User: The target is a DUF3995 domain-containing protein.

Target sequence: MTLPEAPPTPTPTPTAPRSAAWWCGWLLIATGIVHLGYGTIVYWSDLTDIATSGLGGASGDVDRERCFWFLLAGPAMLMTGAWARREYARQGTVPRILAWYLLFLGSLALLMPDGGFWLFLPQSALAFRAAARGPDRAAETAH

Starting minibinder: MFEKAAELMIKSFELIKAIFKADKEGSDESEEEVLEAAEEYKDAVEDLLEEAKEEGVPPFQIFFLFAQLAQVEYLIENN

Backbone model:
């Protein structure tokens, strides 16, 4: 037998645990999708009224104003999540300013508790934790 | 006011779409599309913010719009 114990053949790589920095972006995107879906269901009658009577039909109606402002938070979550993913791809972590931005957005829940902006607070905590841990090893190796 | 809010909603989805396209393609053209969509989004936020200030809407809405303006300005400056 001419072969010593060879290193094992690489097995298919199991999915590695995702870091906190990786999850920042995806959780924001998932939250934004759920938020838009929930808002579409809850405000469905208001949305159909706007579609049939035009944009002016929503003016002056408190429930329809809540509909627009609630739904505008969805794209904000998606944009913030997309921002987090771009920064993770570039640096292997998320910037601390993202964590402060999320804290600011979550703090707006004090002004309107019904808007669901409380959801930004756990995500701010995750972003602060991710920023404190520094870049993932993969990003450091690529440098 | 709702007209400008609807405009902002449309521009936000156009910007999000451009960002995901640029993330997939990575081309100079797709990154230019992100900047164009970001400028249009910024204009829509500024228009809505100006109208919201004139109408005296509650502080939540002002701070939310100000946050969105800051975010898109960051995107444009750090593209």
């Amino acid at each position: 037998m001419t072969l010593p114990e060879a290193p094992p053949t690489p097995t298919p790589t199991p999915t590695a645990p995702r870091s906190a920095a990786w999850w920042c972006g995806w959780l924001l995107i998932a939250t934004g999708i759920v938020h838009l879906g929930y808002g579409t269901i809850v405000y469905w009658s208001d949305l159909t009224d706007i579609a049939t009577s035009g944009l002016g039909g929503a003016s002056g109606d408190v429930d329809r104003e809540r509909c627009f402002w609630f739904l505008l938070a969805g794209p904000a979550m998606l944009m913030t999540g997309a921002w987090a993913r771009r920064e993770y791809a570039r640096q292997g972590t998320v910037p601390r300013i993202l964590a402060w931005y999320l804290l600011f957005l979550g703090s707006l829940a004090l002004l309107m508790p019904d808007g669901g902006f409380w959801l930004f607070l756990p995500q701010s905590a995750l972003a602060f934790r991710a920023a404190a841990r520094g870049p993932d090893r993969a990003a450091e190796t690529a440098h | 006011m709702f007209e400008k809010a609807a405009e902002l909603m449309i521009k936000s989805f156009e910007l999000i779409k451009a960002i995901f396209k640029a993330d997939k393609e990575g081309s100079d053209e797709s990154e230019e599309e992100v900047l164009e969509a970001a400028e249009e989004y910024k204009d829509a936020v500024e228009d809505l913010l100006e109208e919201a200030k004139e109408e005296g809407v509650p502080p939540f809405q002002i701070f939310f719009l100000f946050a969105q303006l800051a975010q898109v300005e960051y995107l444009i400056e750090n593209n």

All structures and binding outcomes discussed here are computed predictions rather than measurements.

What does Gln68→Glu do to the binder?

Advisor: The modelled interaction gets weaker, so Gln68 stays. Both side chains hydrogen-bond to target Tyr101, but glutamate brings a charge, which may be costly in these largely nonpolar surroundings. Binder Met9 and Ser12 also lose contact with target Pro75.

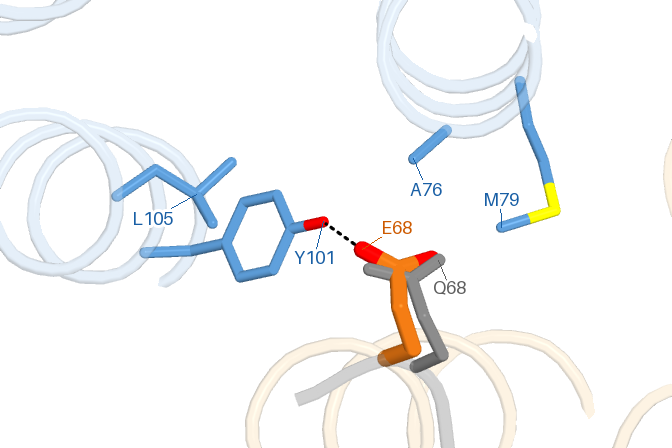
Gln68→Glu near target Ala76, Met79, Tyr101 and Leu105, with the old side chain gray, the new one orange and target residues blue. Throughout, dashed lines are the polar contacts of just the one model drawn; the text follows the consensus of the predictions, so the two can differ.

User: What about Phe60→Gly, in the third helix?

Advisor: This change is predicted to stabilize the complex, and the variant becomes the parent sequence for what follows. Phenylalanine rests against target Leu108, Leu111, Met112 and Phe117, whereas glycine only grazes that patch. Binder Phe64 picks up target Leu108, but the contacts do not really explain why removing the ring helps.

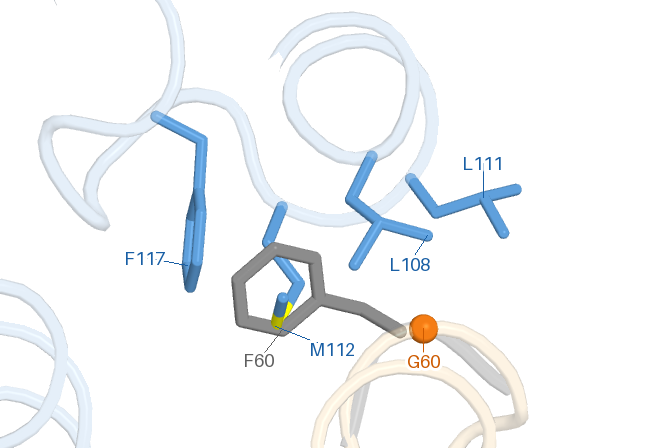
Phe60→Gly beside target Leu108, Leu111, Met112 and Phe117.

User: And Gln61→Val next door?

Advisor: The modelled interaction gets much weaker, and the change is dropped. Glutamine spans target Trp69 and Met112, while valine reaches only Trp69, and binder Phe64 loses that tryptophan. A short, branched side chain may fit this spot poorly.

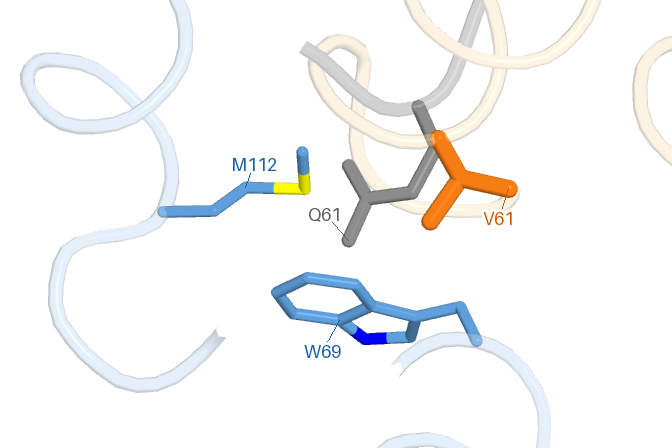
Gln61→Val with target Trp69 and Met112.

User: How does Leu8→Phe fare in the first helix?

Advisor: It is predicted to destabilize the complex, so Leu8 remains. Either residue lies against target Leu72. The ring finds no new partner, and its bulk may shift the helix, since binder Phe2 loses target Asp61 and Glu65.

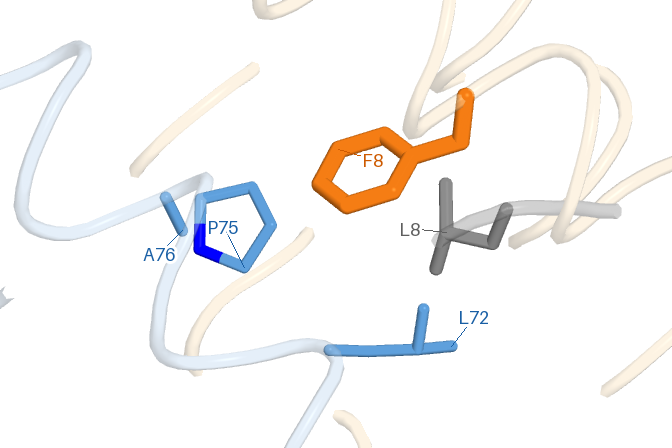
Leu8→Phe near target Leu72, Pro75 and Ala76.

User: What happens with Leu48→Tyr, in the second helix?

Advisor: The modelled interaction weakens, leaving the parent sequence as it is. Leucine hardly reaches target Trp69, and tyrosine does settle against it. However, contacts rearrange near the start of the binder's first helix, which may offset that gain.

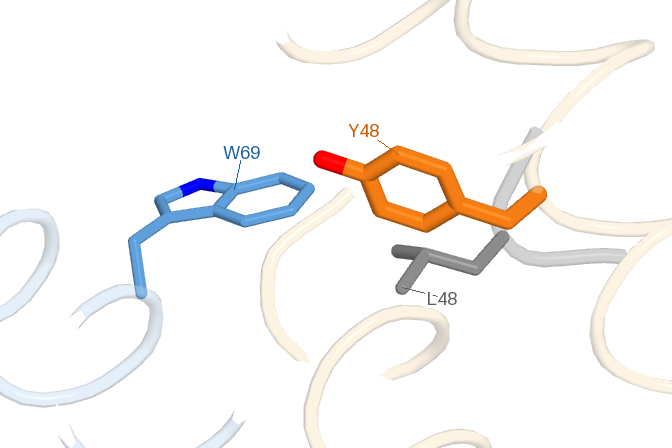
Leu48→Tyr beside target Trp69.

User: What about Met9→Gly?

Advisor: A large destabilization is predicted, and Met9 is retained. Methionine nestles among target Leu71, Leu72 and Pro75, while the glycine variant cannot be placed reliably on the target. Glycine probably both empties a hydrophobic contact and loosens the first helix.

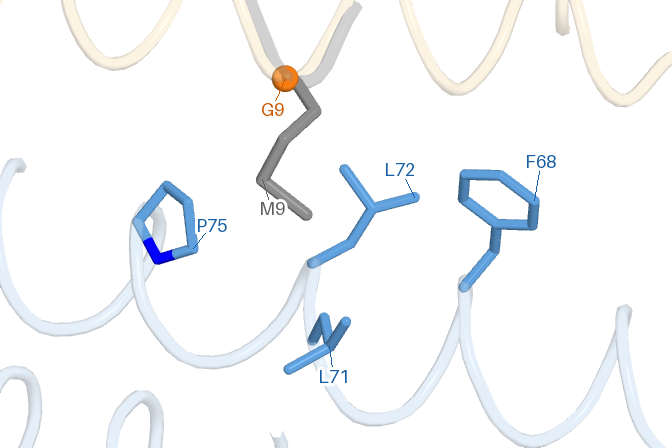
Met9→Gly laid onto the earlier design's pose, with target Phe68, Leu71, Leu72 and Pro75.

User: And Phe20→Met, farther along that helix?

Advisor: This makes the modelled interaction far weaker, so it is discarded. Phenylalanine leans on target Ile29, whereas methionine meets target Trp26 instead. Both side chains are hydrophobic, which suggests that the ring's shape or rigidity matters here.

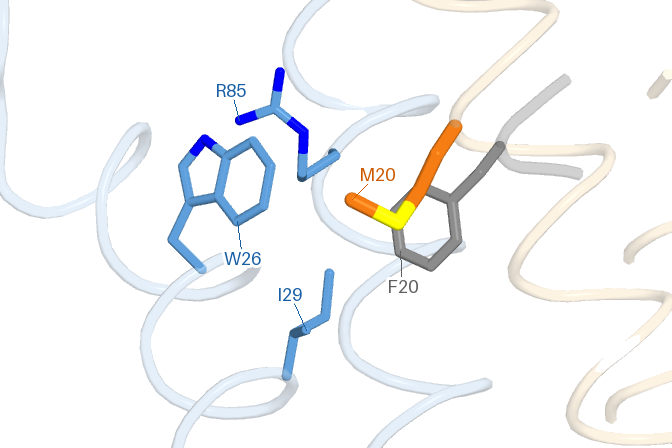
Phe20→Met near target Trp26, Ile29 and Arg85.

User: What does Ser12→Arg do?

Advisor: Arginine is predicted to destabilize the complex and is not adopted. Serine sits against target Pro75, and arginine extends to Ala76 and Met79 as well. Fitting a long, charged side chain onto this nonpolar surface may cost more than the extra contact returns.

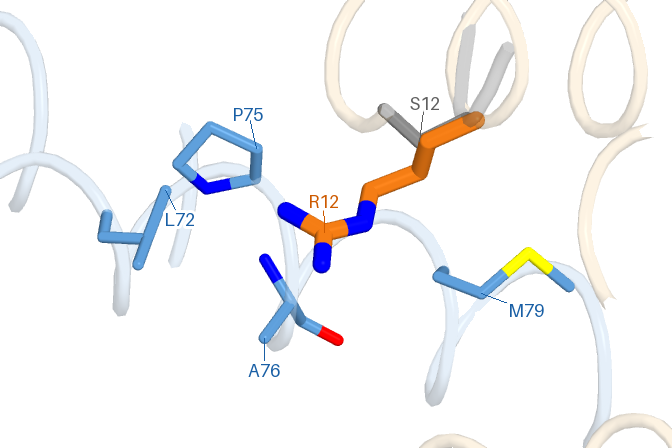
Ser12→Arg with the old binder laid onto the new pose, showing target Leu72, Pro75, Ala76 and Met79.

User: And Ser12→Val?

Advisor: The modelled interaction gets much weaker, so serine stays. Valine keeps target Pro75 and adds Met79, while binder Phe2 loses target Asp61 and Arg64. Together, the two variants suggest that a small residue fits best, though the contacts do not explain why valine fares worse than arginine.

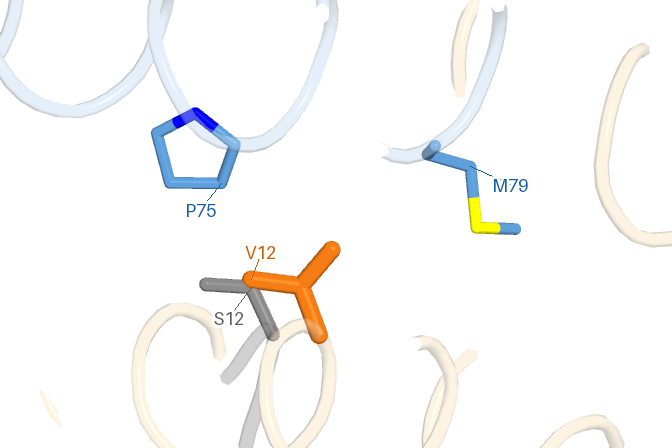
Ser12→Val beside target Pro75 and Met79.

User: How about Ala5→Gln, near the start of the first helix?

Advisor: The modelled interaction gets stronger, and Gln5 joins Gly60 in the parent sequence. Alanine touches only target Phe68. Glutamine keeps that contact, lies along target Glu65 and hydrogen-bonds to its backbone. Its length probably lets it combine nonpolar packing with a polar anchor.

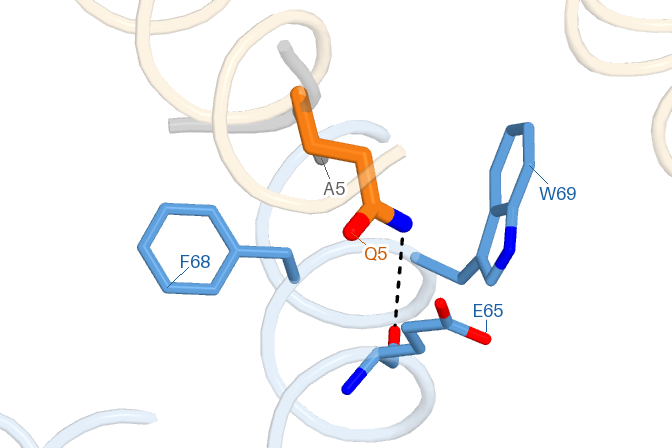
Ala5→Gln near target Glu65, Phe68 and Trp69.

User: What does Gln68→Met do in the binder's third helix?

Advisor: It is predicted to destabilize the complex severely and is set aside. Methionine cannot replace glutamine's hydrogen bond to target Tyr101, and no dependable bound arrangement emerges. Taken with the glutamate variant, this suggests that the position needs a polar but uncharged group.

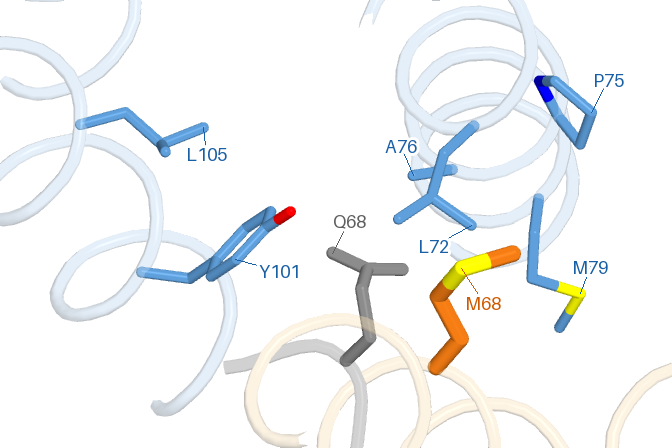
Gln68→Met among target Leu72, Pro75, Ala76, Met79, Tyr101 and Leu105.

User: And its neighbour, Ala67→Leu?

Advisor: The modelled interaction becomes far weaker, so Ala67 remains. Alanine fits against target Tyr101 and Phe104, with a backbone hydrogen bond to the tyrosine. Leucine adds target Leu105 but loses that bond, and binder Gln5 loses its bond to target Glu65. The extra bulk may wedge the partners out of alignment.

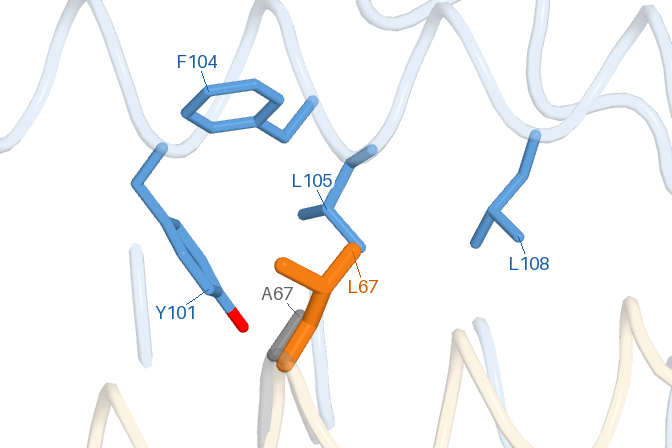
Ala67→Leu with target Tyr101, Phe104, Leu105 and Leu108.

User: What happens with Ala6→Phe?

Advisor: Phenylalanine is predicted to stabilize the complex and enters the parent sequence. Alanine only brushes target Phe68, while the ring packs against both Phe68 and Leu55. Covering this hydrophobic patch seems to outweigh the loss of a hydrogen bond between binder Gln71 and target Thr80.

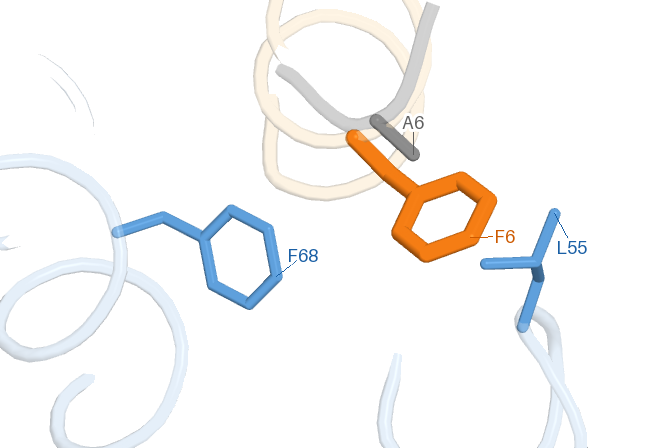
Ala6→Phe beside target Leu55 and Phe68.

User: How does Ile16→Thr fare?

Advisor: The modelled interaction weakens sharply, and the change is not kept. Isoleucine covers target Pro75, Leu78 and Met79. Threonine gives up Pro75 and hydrogen-bonds to the Met79 backbone, apparently a poor trade for nonpolar surface. The salt bridge from binder Asp23 to target Arg86 also disappears.

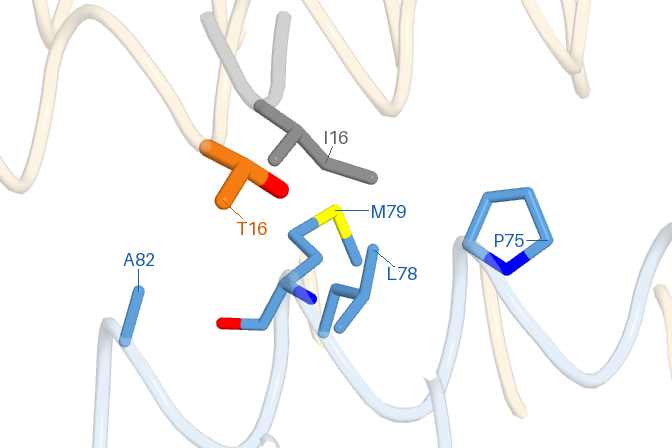
Ile16→Thr near target Pro75, Leu78, Met79 and Ala82.

User: What about Leu15→Phe?

Advisor: This variant is predicted to destabilize the complex greatly, so Leu15 stays. Both residues contact target Met79, but binder Ala67 loses its backbone hydrogen bond to target Tyr101. The rigid ring may crowd the site, although the contacts do not account for so large an effect.

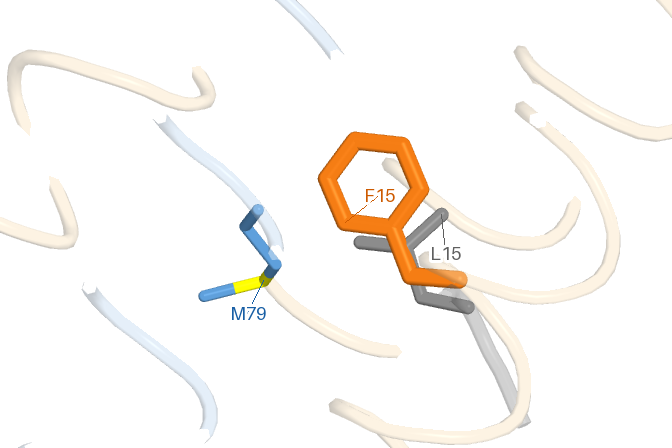
Leu15→Phe beside target Met79.

User: And Ile16→Ala?

Advisor: The modelled interaction gets much weaker, and isoleucine is retained. Alanine keeps target Met79 but loses Pro75 and Leu78, and binder Asp23 again parts from target Arg86. As with threonine, the likely cause is too little hydrophobic bulk.

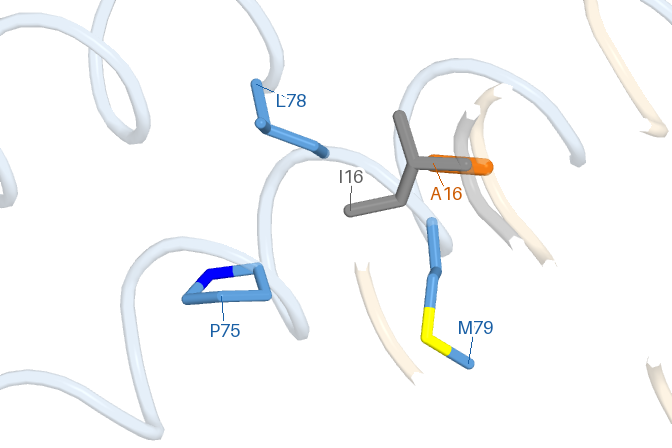
Ile16→Ala with target Pro75, Leu78 and Met79.

User: What does Gln61→Tyr do?

Advisor: Strong destabilization is predicted, so the parent sequence keeps Gln61. Tyrosine holds target Trp69 and adds Phe68 and Leu72 but, like valine, loses Met112. Binder Phe2 and Phe6 also lose target Arg64 and Leu55, respectively, so the ring may disturb the seating of the first helix.

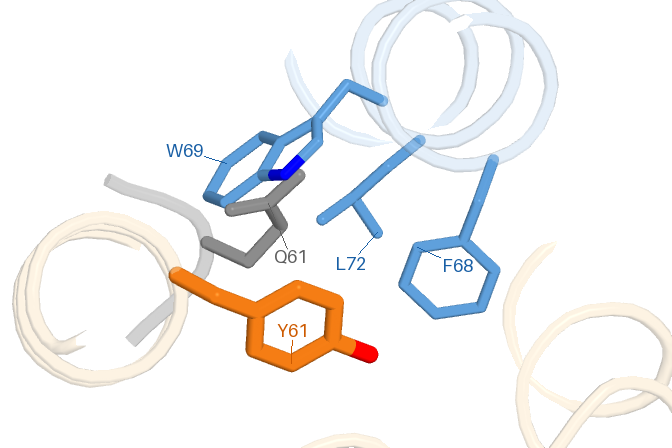
Gln61→Tyr with the old binder laid onto the new pose, showing target Phe68, Trp69 and Leu72.

User: Which design is best overall?

Advisor: It carries Phe60→Gly, Ala5→Gln and Ala6→Phe. Its modelled interaction is much stronger than the starting design's, and its interface is predicted with confidence.

Final sequence: MFEKQFELMIKSFELIKAIFKADKEGSDESEEEVLEAAEEYKDAVEDLLEEAKEEGVPPGQIFFLFAQLAQVEYLIENN

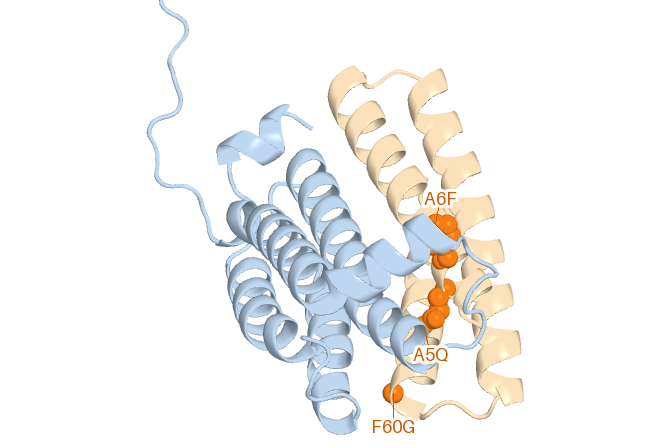
The final complex, with the target pale blue, the binder pale orange and side chains that differ from the start as orange spheres.

User: What does this target want from a binder?

Advisor: The predictions favor a mostly hydrophobic face with closely matched side-chain sizes. On the binder's first helix, that means an aromatic Phe6 against target Leu55 and Phe68, a long nonpolar Met9 against Leu71, Leu72 and Pro75, a full-sized Ile16 against Pro75, Leu78 and Met79, and the Phe20 ring against Ile29. On the third helix, binder Phe63 and Phe64 add hydrophobic contact, though no variant tests them.

Neutral glutamines are favored at three binder positions: Gln5 bonds to the backbone of target Glu65, Gln68 bonds to target Tyr101, and Gln61 spans target Trp69 and Met112. Binder positions 12 and 67 do best small, and glycine is preferred to phenylalanine at 60.

The predictions argue against charge at binder positions 12 and 68, shrinking 9 or 16, and aromatic replacements at 8, 15, 48 and 61. They often disfavor a side chain that touches more of the target, so each new contact needs weighing against what shifts elsewhere.